Side-chain swaps in an antibody against pyridoxamine 5'-phosphate oxidase

The target was pyridoxamine 5'-phosphate oxidase from an unclassified deltaproteobacterium, possibly a single domain of it.

Target sequence: MDLRTYFEENQGHGVLSTANDKGEVGIAMFAKPHVMDDGTVAFIMQHKLTHANLQTNPHAAYLFIEAEPEGGKKWAGKRLILRMKGEEEDTERLYAMRRHARDPGDKVRFLVFFEVMKVLPLTGTGEEG

Starting antibody Fv, with heavy (HC) and light (LC) chains each numbered sequentially: VH: EVQLVQSGAEVKKPGASVKVSCKASGYTFTAYFIYWVRQAPGQGLEWIGEIMTSGGYKNFNEKFKSRATLTVDTSTSTAYLELSSLRSEDTAVYYCARDPRLLYWGQGTLVTVSS VL: DIQMTQSPSSLSASVGDRVTITCKASQNIYFNLAWFQQKPGKAPKGLIYSATKLKSGVPSRFSGSGSGTDFTLTISSLQPEDFATYYCQQSFDDSLTFGQGTKVEIK

Modelled complex:
């Protein structure tokens, strides 16, 4: 269960889900997180629905689907249950992390840090759903 | 270097309120949550609540939810705990601590509630 | 709330002894367990996070093990400076709770 190694070795697609303080949900496509040395994971985002939700509700979930599941499986991946613990706005560290994906005219970005509360398999009988 | 410096000791009467400050330095204050924990004499650690310094999120131990108020002043990089309707059992050292992992703690503030 | 029960509540040991402290959660908290050391008159100090990960600067004689509901802090060779009270703490749910503490006394 070394998440840094897992994401380094696996390609795929990810979805980050959040909710506001009224429980209204949001969902968006997100590339693989950056796994920090202290075991937290970080996502880079603009101030859109996902970031707005996180300002009043720190709970999130990330669903990752592997592009090439092993052992002939049809589906493989992970679900991360996350809790936001901090963020950085428009810092040098943030830009170093996303150097390959800059679009012309990009708006302000946030590097948002999450503790990983639980790691579940993509499908099947994860104990909590 | 990260530091959390708390206000000095307080002596209060039952029924009063106390406001403990926690001034942060050595990092971007709005980048991390602040936690509050207390310890009564000879007792263990008890979590009071947490505050997101960049947003509106707060979360409390249910035991304190009706009496505790958490606020921040980002212009002075200071977090505050206010505890109202004090009782003698609220006598404790009150700590602030920083996320993630509660790696950084303030020096503590002794609050004595004497009848 | 998730209850955290430490055992023993106190112990006495000699320098060089192997010391083991256990912490039991009332429900599955996965790896969301930290260990803290507190010396008299001082704020707590983090030792272990995510059940098994040693915080930078903590001596390697400290180690953590376990997952789910049963966790252990081990001091492989007790030193005089290890006299302290040790607390486990869960962070899985929104209600962060500490164990009641284990006081380690040096003979």
């Amino acid at each position: 269960m070394d998440l840094r190694t897992y994401f380094e070795e696996n390609q795929g697609h990810g979805v980050l889900s959040t909710a506001n303080d009224k429980g209204e949900v949001g969902i968006a496509m997100f590339a693989k997180p950056h796994v920090m040395d202290d075991g937290t994971v970080a996502f880079i985002m603009q101030h859109k629905l996902t970031h707005a939700n996180l300002q009043t509700n720190p709970h999130a979930a990330y669903l990752f689907i592997e592009a090439e599941p092993e052992g002939g499986k049809k589906w493989a991946g992970k679900r991360l249950i996350l809790r936001m613990k901090g963020e950085e706005e428009d810092t040098e560290r943030l830009y170093a992390m996303r150097r390959h994906a800059r679009d012309p005219g990009d708006k302000v970005r946030f590097l948002v840090f999450f503790e990983v509360m639980k790691v579940l398999p993509l499908t099947g009988t994860g104990e909590e759903g | 270097e990260v530091q959390l410096v708390q206000s000095g000791a307080e002596v209060k009467k039952p029924g009063a309120s106390v406001k403990v400050s926690c001034k942060a330095s050595g990092y971007t204050f709005t980048a991390y949550f602040i936690y509050w924990v207390r310890q009564a004499p000879g007792q263990g650690l008890e979590w009071i609540g947490e505050i997101m310094t960049s947003g509106g999120y707060k979360n409390f131990n249910e035991k304190f939810k009706s009496r505790a108020t958490l606020t921040v002043d980002t212009s002075t990089s200071t977090a505050y705990l206010e505890l109202s309707s004090l009782r003698s059992e609220d006598t404790a050292v009150y700590y602030c601590a920083r996320d993630p992992r509660l790696l950084y703690w303030g020096q503590g503030t002794l609050v004595t509630v004497s009848s | 709330d998730i209850q955290m029960t430490q055992s023993p509540s106190s112990l006495s040991a000699s320098v060089g002894d192997r010391v083991t402290i256990t912490c039991k959660a009332s429900q599955n908290i996965y790896f969301n367990l930290a260990w803290f050391q507190q010396k008299p008159g001082k704020a707590p100090k983090g030792l272990i996070y995510s059940a098994t990960k040693l915080k930078s600067g903590v001596p390697s004689r400290f180690s953590g093990s376990g997952s789910g509901t049963d966790f252990t802090l081990t001091i492989s060779s007790l030193q005089p400076e290890d006299f302290a009270t040790y607390y486990c703490q869960q962070s899985f749910d929104d209600s962060l709770t500490f164990g009641q503490g284990t006081k380690v006394e040096i003979k």

All structures, and every gain, loss or tie in binding, were computed rather than measured.

The first design, HC F33E/D99S, was predicted to bind far worse than the starting antibody, which remained the incumbent. HC Phe33, in CDR-H1, had rested against target Met84 and Lys85, while HC Asp99, in CDR-H3, had formed a salt bridge with that lysine. The variant could not be placed reliably on the target. Removing an aromatic surface and a charge pair together may have undermined the grip on this strand.

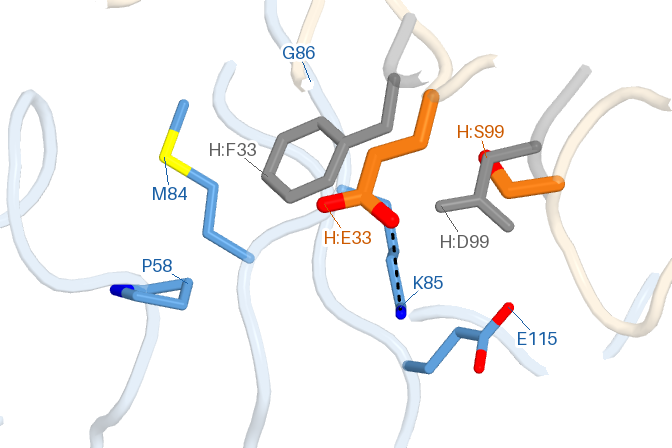
HC F33E/D99S near target Met84, Lys85 and Glu115, with old side chains in gray, new ones in orange and target residues in blue. In every panel, a dashed line is a polar contact in that particular model; the text counts only contacts that most of the models share.

LC N28E/Y30N, in CDR-L1, was a poorer predicted binder. Position 28 made no lasting contact as either residue. LC Tyr30 had lain against target Lys118, whereas the smaller asparagine only grazed it and target Met117. Lost packing was a plausible cause, although the two swaps were not separated.

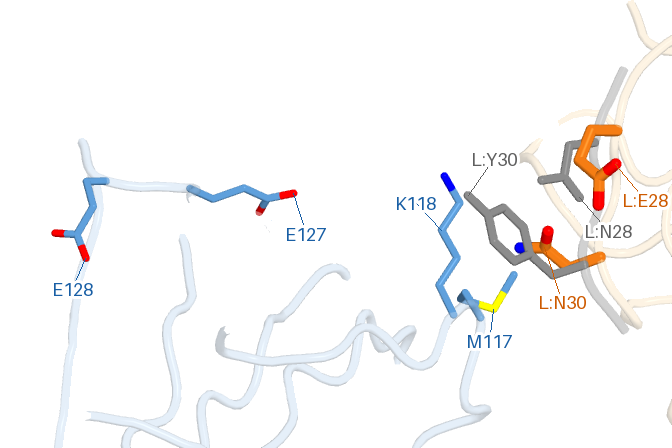
LC N28E/Y30N with target Met117, Lys118, Glu127 and Glu128.

HC P100D was also predicted to bind worse. The CDR-H3 proline had brushed target Glu115, and the aspartate merely brushed target Lys85. Meanwhile HC Asp99 lost its salt bridge and HC Phe33 lost contact with target Met84. A second acid beside HC Asp99 apparently unsettled its neighbors without finding a firm partner.

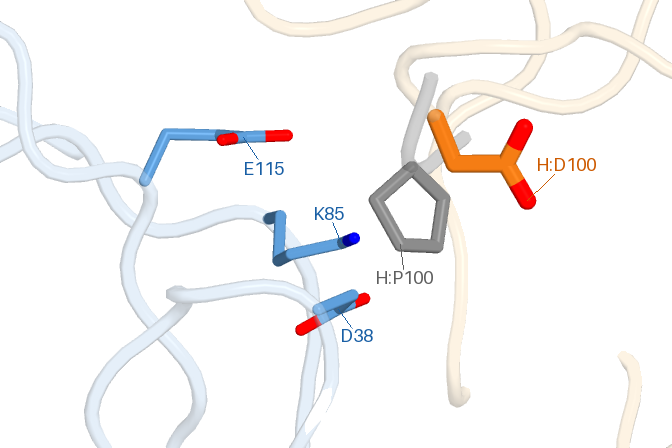
HC P100D with target Asp38, Lys85 and Glu115.

HC E50L, in CDR-H2, gave a much poorer predicted binder. The glutamate had no steady target contact, and the leucine scarcely reached target Arg83. HC Phe33 gained packing on target Pro58, but HC Arg101 lost its packing on target Glu115, as did LC Tyr49 on target Asp38. Direct contacts explained little here, though an acid may have suited the approach to the arginine.

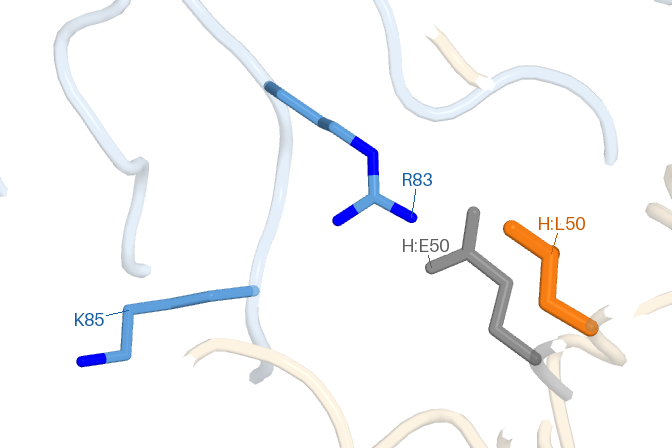
HC E50L with target Arg83 and Lys85.

With LC F31M/Y49N/D94Q, the antibody was predicted to bind far worse. LC Phe31 had covered target Val116, and the framework residue LC Tyr49 had leaned on target Asp38. LC Asp94, in CDR-L3, had made a hydrogen bond to target His59 and a salt bridge to target Arg83. Both rings and the charge disappeared at once, and no dependable pose emerged to apportion the loss.

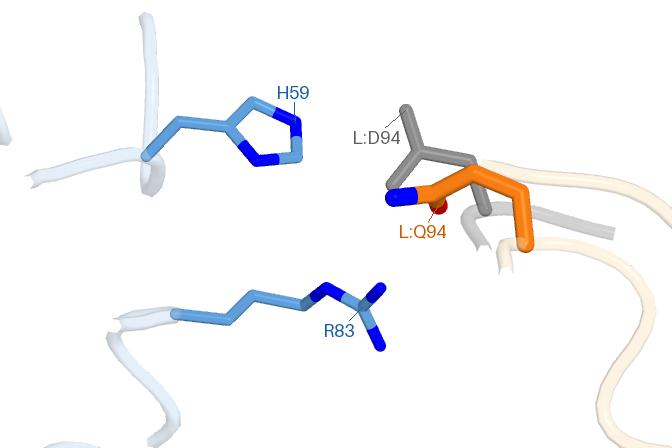
LC D94Q with target His59 and Arg83.

HC G55R/Y57V, in CDR-H2, was a far poorer predicted binder. HC Gly55 had lightly touched target Gln55, and HC Tyr57 had packed against target Thr56 and Pro58. The variant's placement was uncertain. Arginine might have crowded the target helix, or valine might have been too short to replace the ring.

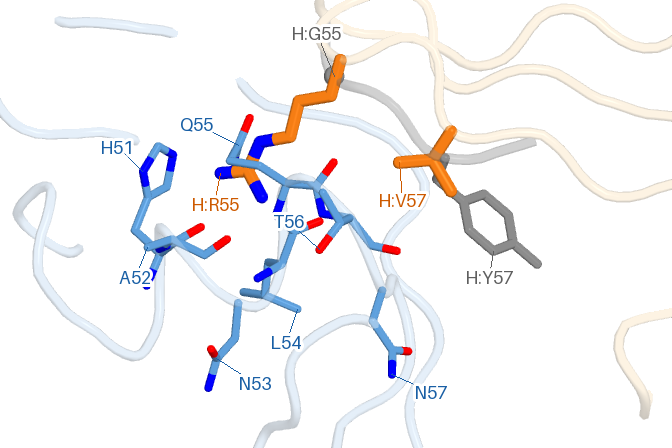
HC G55R/Y57V, laid onto the earlier design's pose, with target residues His51 to Asn57.

HC A31G, in CDR-H1, was predicted to bind better and became the incumbent. Alanine had only skimmed target Lys85, Gly86 and Glu87, whereas glycine formed a backbone-to-backbone hydrogen bond with target Glu87. HC Tyr32 gained a hydrogen bond to target Glu88, and HC Arg101 gained packing on target Asp38. Removing the methyl group probably gave the loop the room or flexibility to meet the strand.

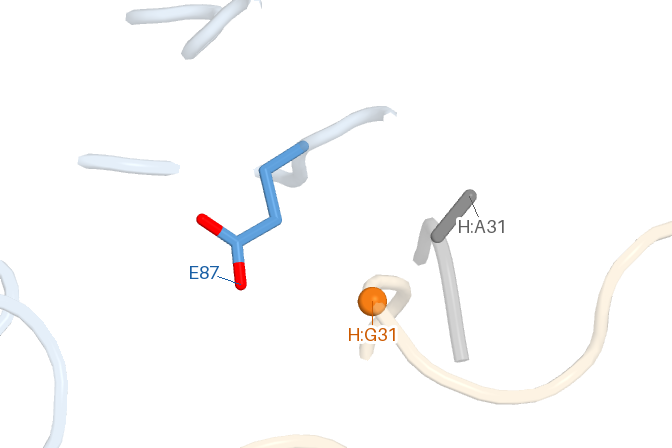
HC A31G with target Glu87.

HC P100L was predicted to bind about as well as the incumbent and was not retained. Proline, which in this background packed on target Lys85, gave way to a leucine touching target Arg83, Glu115 and Met117. The wider reach may simply have offset the loss of the old contact and of proline's rigidity.

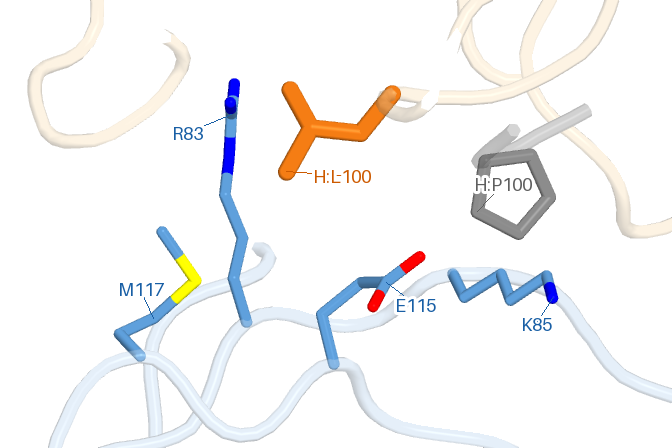
HC P100L with target Arg83, Lys85, Glu115 and Met117.

LC N32D/S91Y/D94W produced a much poorer predicted binder. LC Asn32, in CDR-L1, had packed on target Met117 and hydrogen-bonded to its backbone, while LC Ser91, in CDR-L3, had sat lightly against target Glu115 and Met117. No reliable complex was obtained. Aspartate lacks asparagine's side-chain hydrogen-bond donor, tyrosine demands more room than serine, and tryptophan could not reproduce the salt bridge from LC Asp94 to target Arg83. Any of these might have mattered.

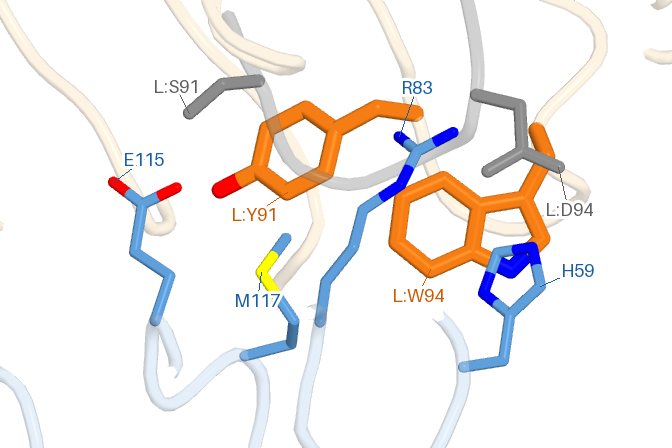
LC S91Y/D94W with target His59, Arg83, Glu115 and Met117.

LC F92V, in CDR-L3, was predicted to bind far worse. Phenylalanine had packed against target Lys118, but valine made only glancing contact with target Met117. The bond from HC Tyr32 to target Glu88 and the packing of HC Arg101 on target Asp38 also vanished. A lysine's long hydrocarbon stem offers a good surface for a ring, and shortening its partner seemed to shift the whole interface.

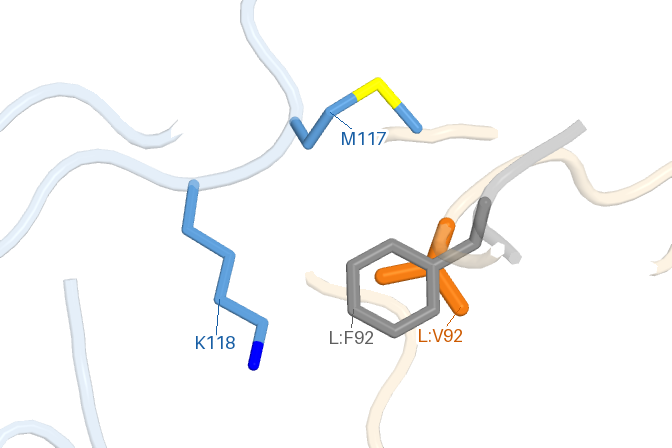
LC F92V with target Met117 and Lys118.

HC Y57E/P100Y with LC N32T was a far poorer predicted binder. In the incumbent, HC Tyr57 packed on target Thr56 and Pro58 and hydrogen-bonded to target Arg83, HC Pro100 met target Lys85, and LC Asn32 held the backbone of target Met117. The variant had no trustworthy pose, so lost ring packing, added bulk and a shortened hydrogen-bonding side chain all remained possible causes.

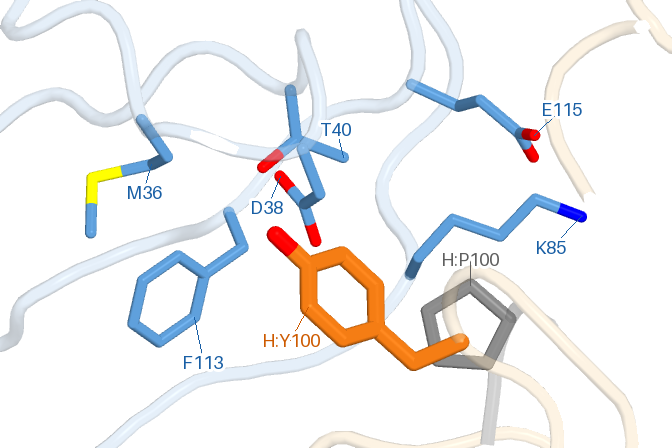
HC P100Y, laid onto the earlier design's pose, with target Asp38, Lys85, Phe113 and Glu115.

HC G31L with LC Y30H/Y49F was predicted to bind much worse. The light-chain replacements kept their packing on target Lys118 and Asp38, respectively. HC Leu31 lay against target Glu87 and Glu88 but lacked glycine's backbone bond. The hydrogen bonds from HC Tyr32 to target Glu88 and HC Ser54 to target Glu87 were lost, as was the packing of HC Arg101 on target Asp38. This fitted a preference for glycine at HC position 31, without excluding harm from the other swaps.

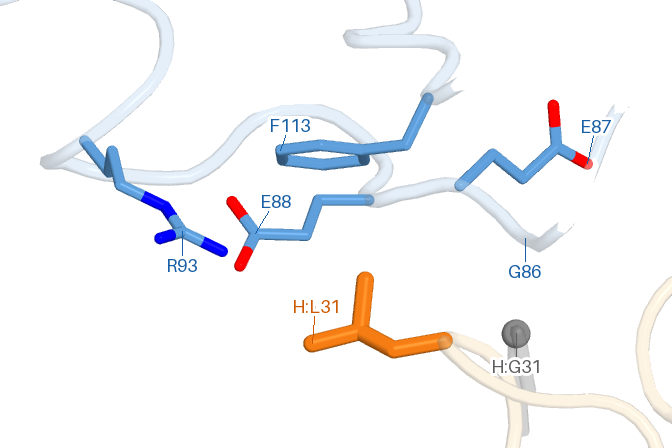
HC G31L, with the old binder laid onto the new pose, beside target Gly86, Glu87 and Glu88.

HC R101Y with LC Y30D made a far poorer predicted binder. HC Arg101, in CDR-H3, had formed salt bridges with target Asp38 and Glu115 and a hydrogen bond to the former's backbone. Tyrosine only packed against those residues and target Thr40, while LC Asp30 still touched target Lys118. New hydrogen bonds, from LC Tyr49 to the target Asp38 backbone and LC Ser91 to target Glu115, accompanied the loss of the HC Tyr32 bond to target Glu88. Neither swap could be singled out.

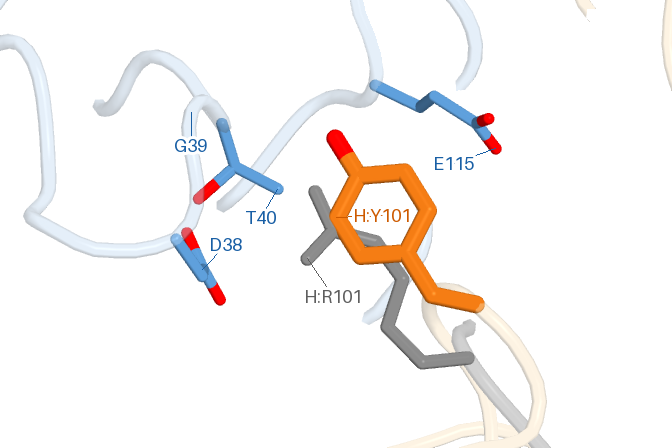
HC R101Y with target Asp38, Gly39, Thr40 and Glu115.

HC M52K/P100L was a better predicted binder, and both swaps entered the incumbent. In CDR-H2, methionine had simply packed on target Gln55. Lysine kept that contact, added a hydrogen bond to it, packed on target Met84 and formed a salt bridge with target Glu87. HC Leu100 again traded target Lys85 for Arg83, Glu115 and Met117. Hydrogen bonds from HC Ser54 to target Glu87 and HC Gly56 to the target Gln55 backbone were lost. Since HC P100L alone had been neutral, the comparison pointed to the lysine, whose nonpolar stem and charged tip appeared to suit this mixed surface.

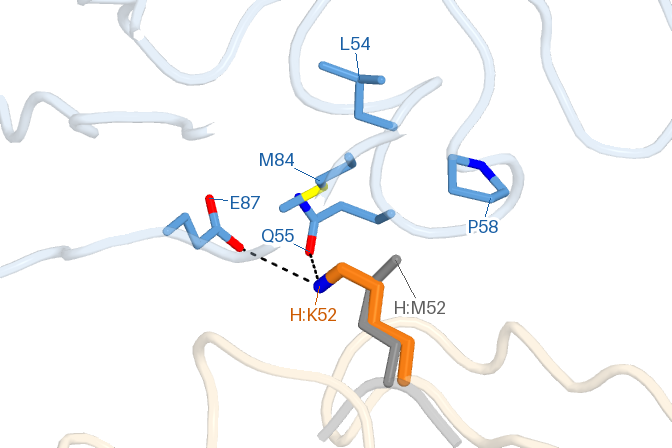
HC M52K with target Gln55, Met84 and Glu87.

HC T53G/R101Y with LC K53R was predicted to bind better, and all three swaps were kept. HC position 53 had no steady target contact before or after. HC Tyr101 packed on target Glu115, giving up the arginine's salt bridges and its hold on target Asp38, but also removing a positive charge near target Lys85. In CDR-L2, LC Lys53 had only grazed target Asp38 and Gly39, whereas arginine packed on Asp38 and hydrogen-bonded to the target Asp37 backbone. HC Tyr32 gained packing on target Lys85, and HC Lys52 lost its packing on target Gln55. The light chain may have taken over the acidic loop, which would explain why HC R101Y fared differently here, but no swap was isolated.

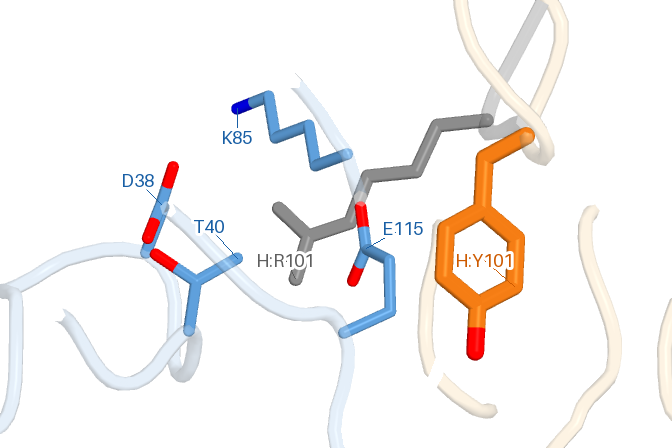
HC R101Y with target Asp38, Thr40, Lys85 and Glu115.

This design was the best overall and a far better predicted binder than the starting antibody, with a confidently modelled interface. It carried HC A31G/M52K/T53G/P100L/R101Y and LC K53R.

Final sequence: VH: EVQLVQSGAEVKKPGASVKVSCKASGYTFTGYFIYWVRQAPGQGLEWIGEIKGSGGYKNFNEKFKSRATLTVDTSTSTAYLELSSLRSEDTAVYYCARDLYLLYWGQGTLVTVSS VL: DIQMTQSPSSLSASVGDRVTITCKASQNIYFNLAWFQQKPGKAPKGLIYSATRLKSGVPSRFSGSGSGTDFTLTISSLQPEDFATYYCQQSFDDSLTFGQGTKVEIK

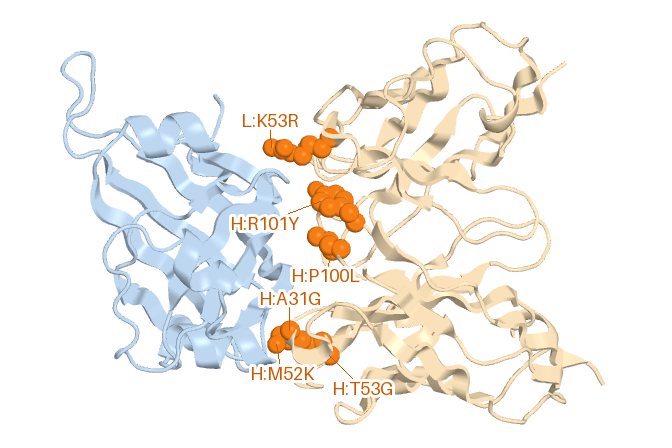
The final complex, with the target in pale blue, the binder in pale orange and side chains that differ from the start as orange spheres.

The predictions favored a binder that gripped the target strands at Arg83 to Glu88 and Glu115 to Lys118. The clearest preferences were for glycine at HC 31, bonding backbone to backbone with target Glu87, lysine at HC 52, pairing with that glutamate's charge, and a ring at LC 92 against target Lys118. They also favored keeping HC Glu50, which in the final model joined LC Asp94 in pairing with target Arg83.

Support from combined swaps was less specific. It favored rings at HC 33 and 57 over target Met84, Lys85 and Pro58, rings at LC 30 and 31 along target Val116 to Lys118, and LC Asn32 at the target Met117 backbone. Near target Asp37 and Asp38, the best design placed LC Tyr49 and Arg53, with HC Tyr101 on target Glu115. HC 100 accepted proline or leucine. The changes to avoid, on these predictions, were an acid at HC 100, bulk at HC 31, shrinking the rings that lay on target lysines, and removing the acids facing target Arg83.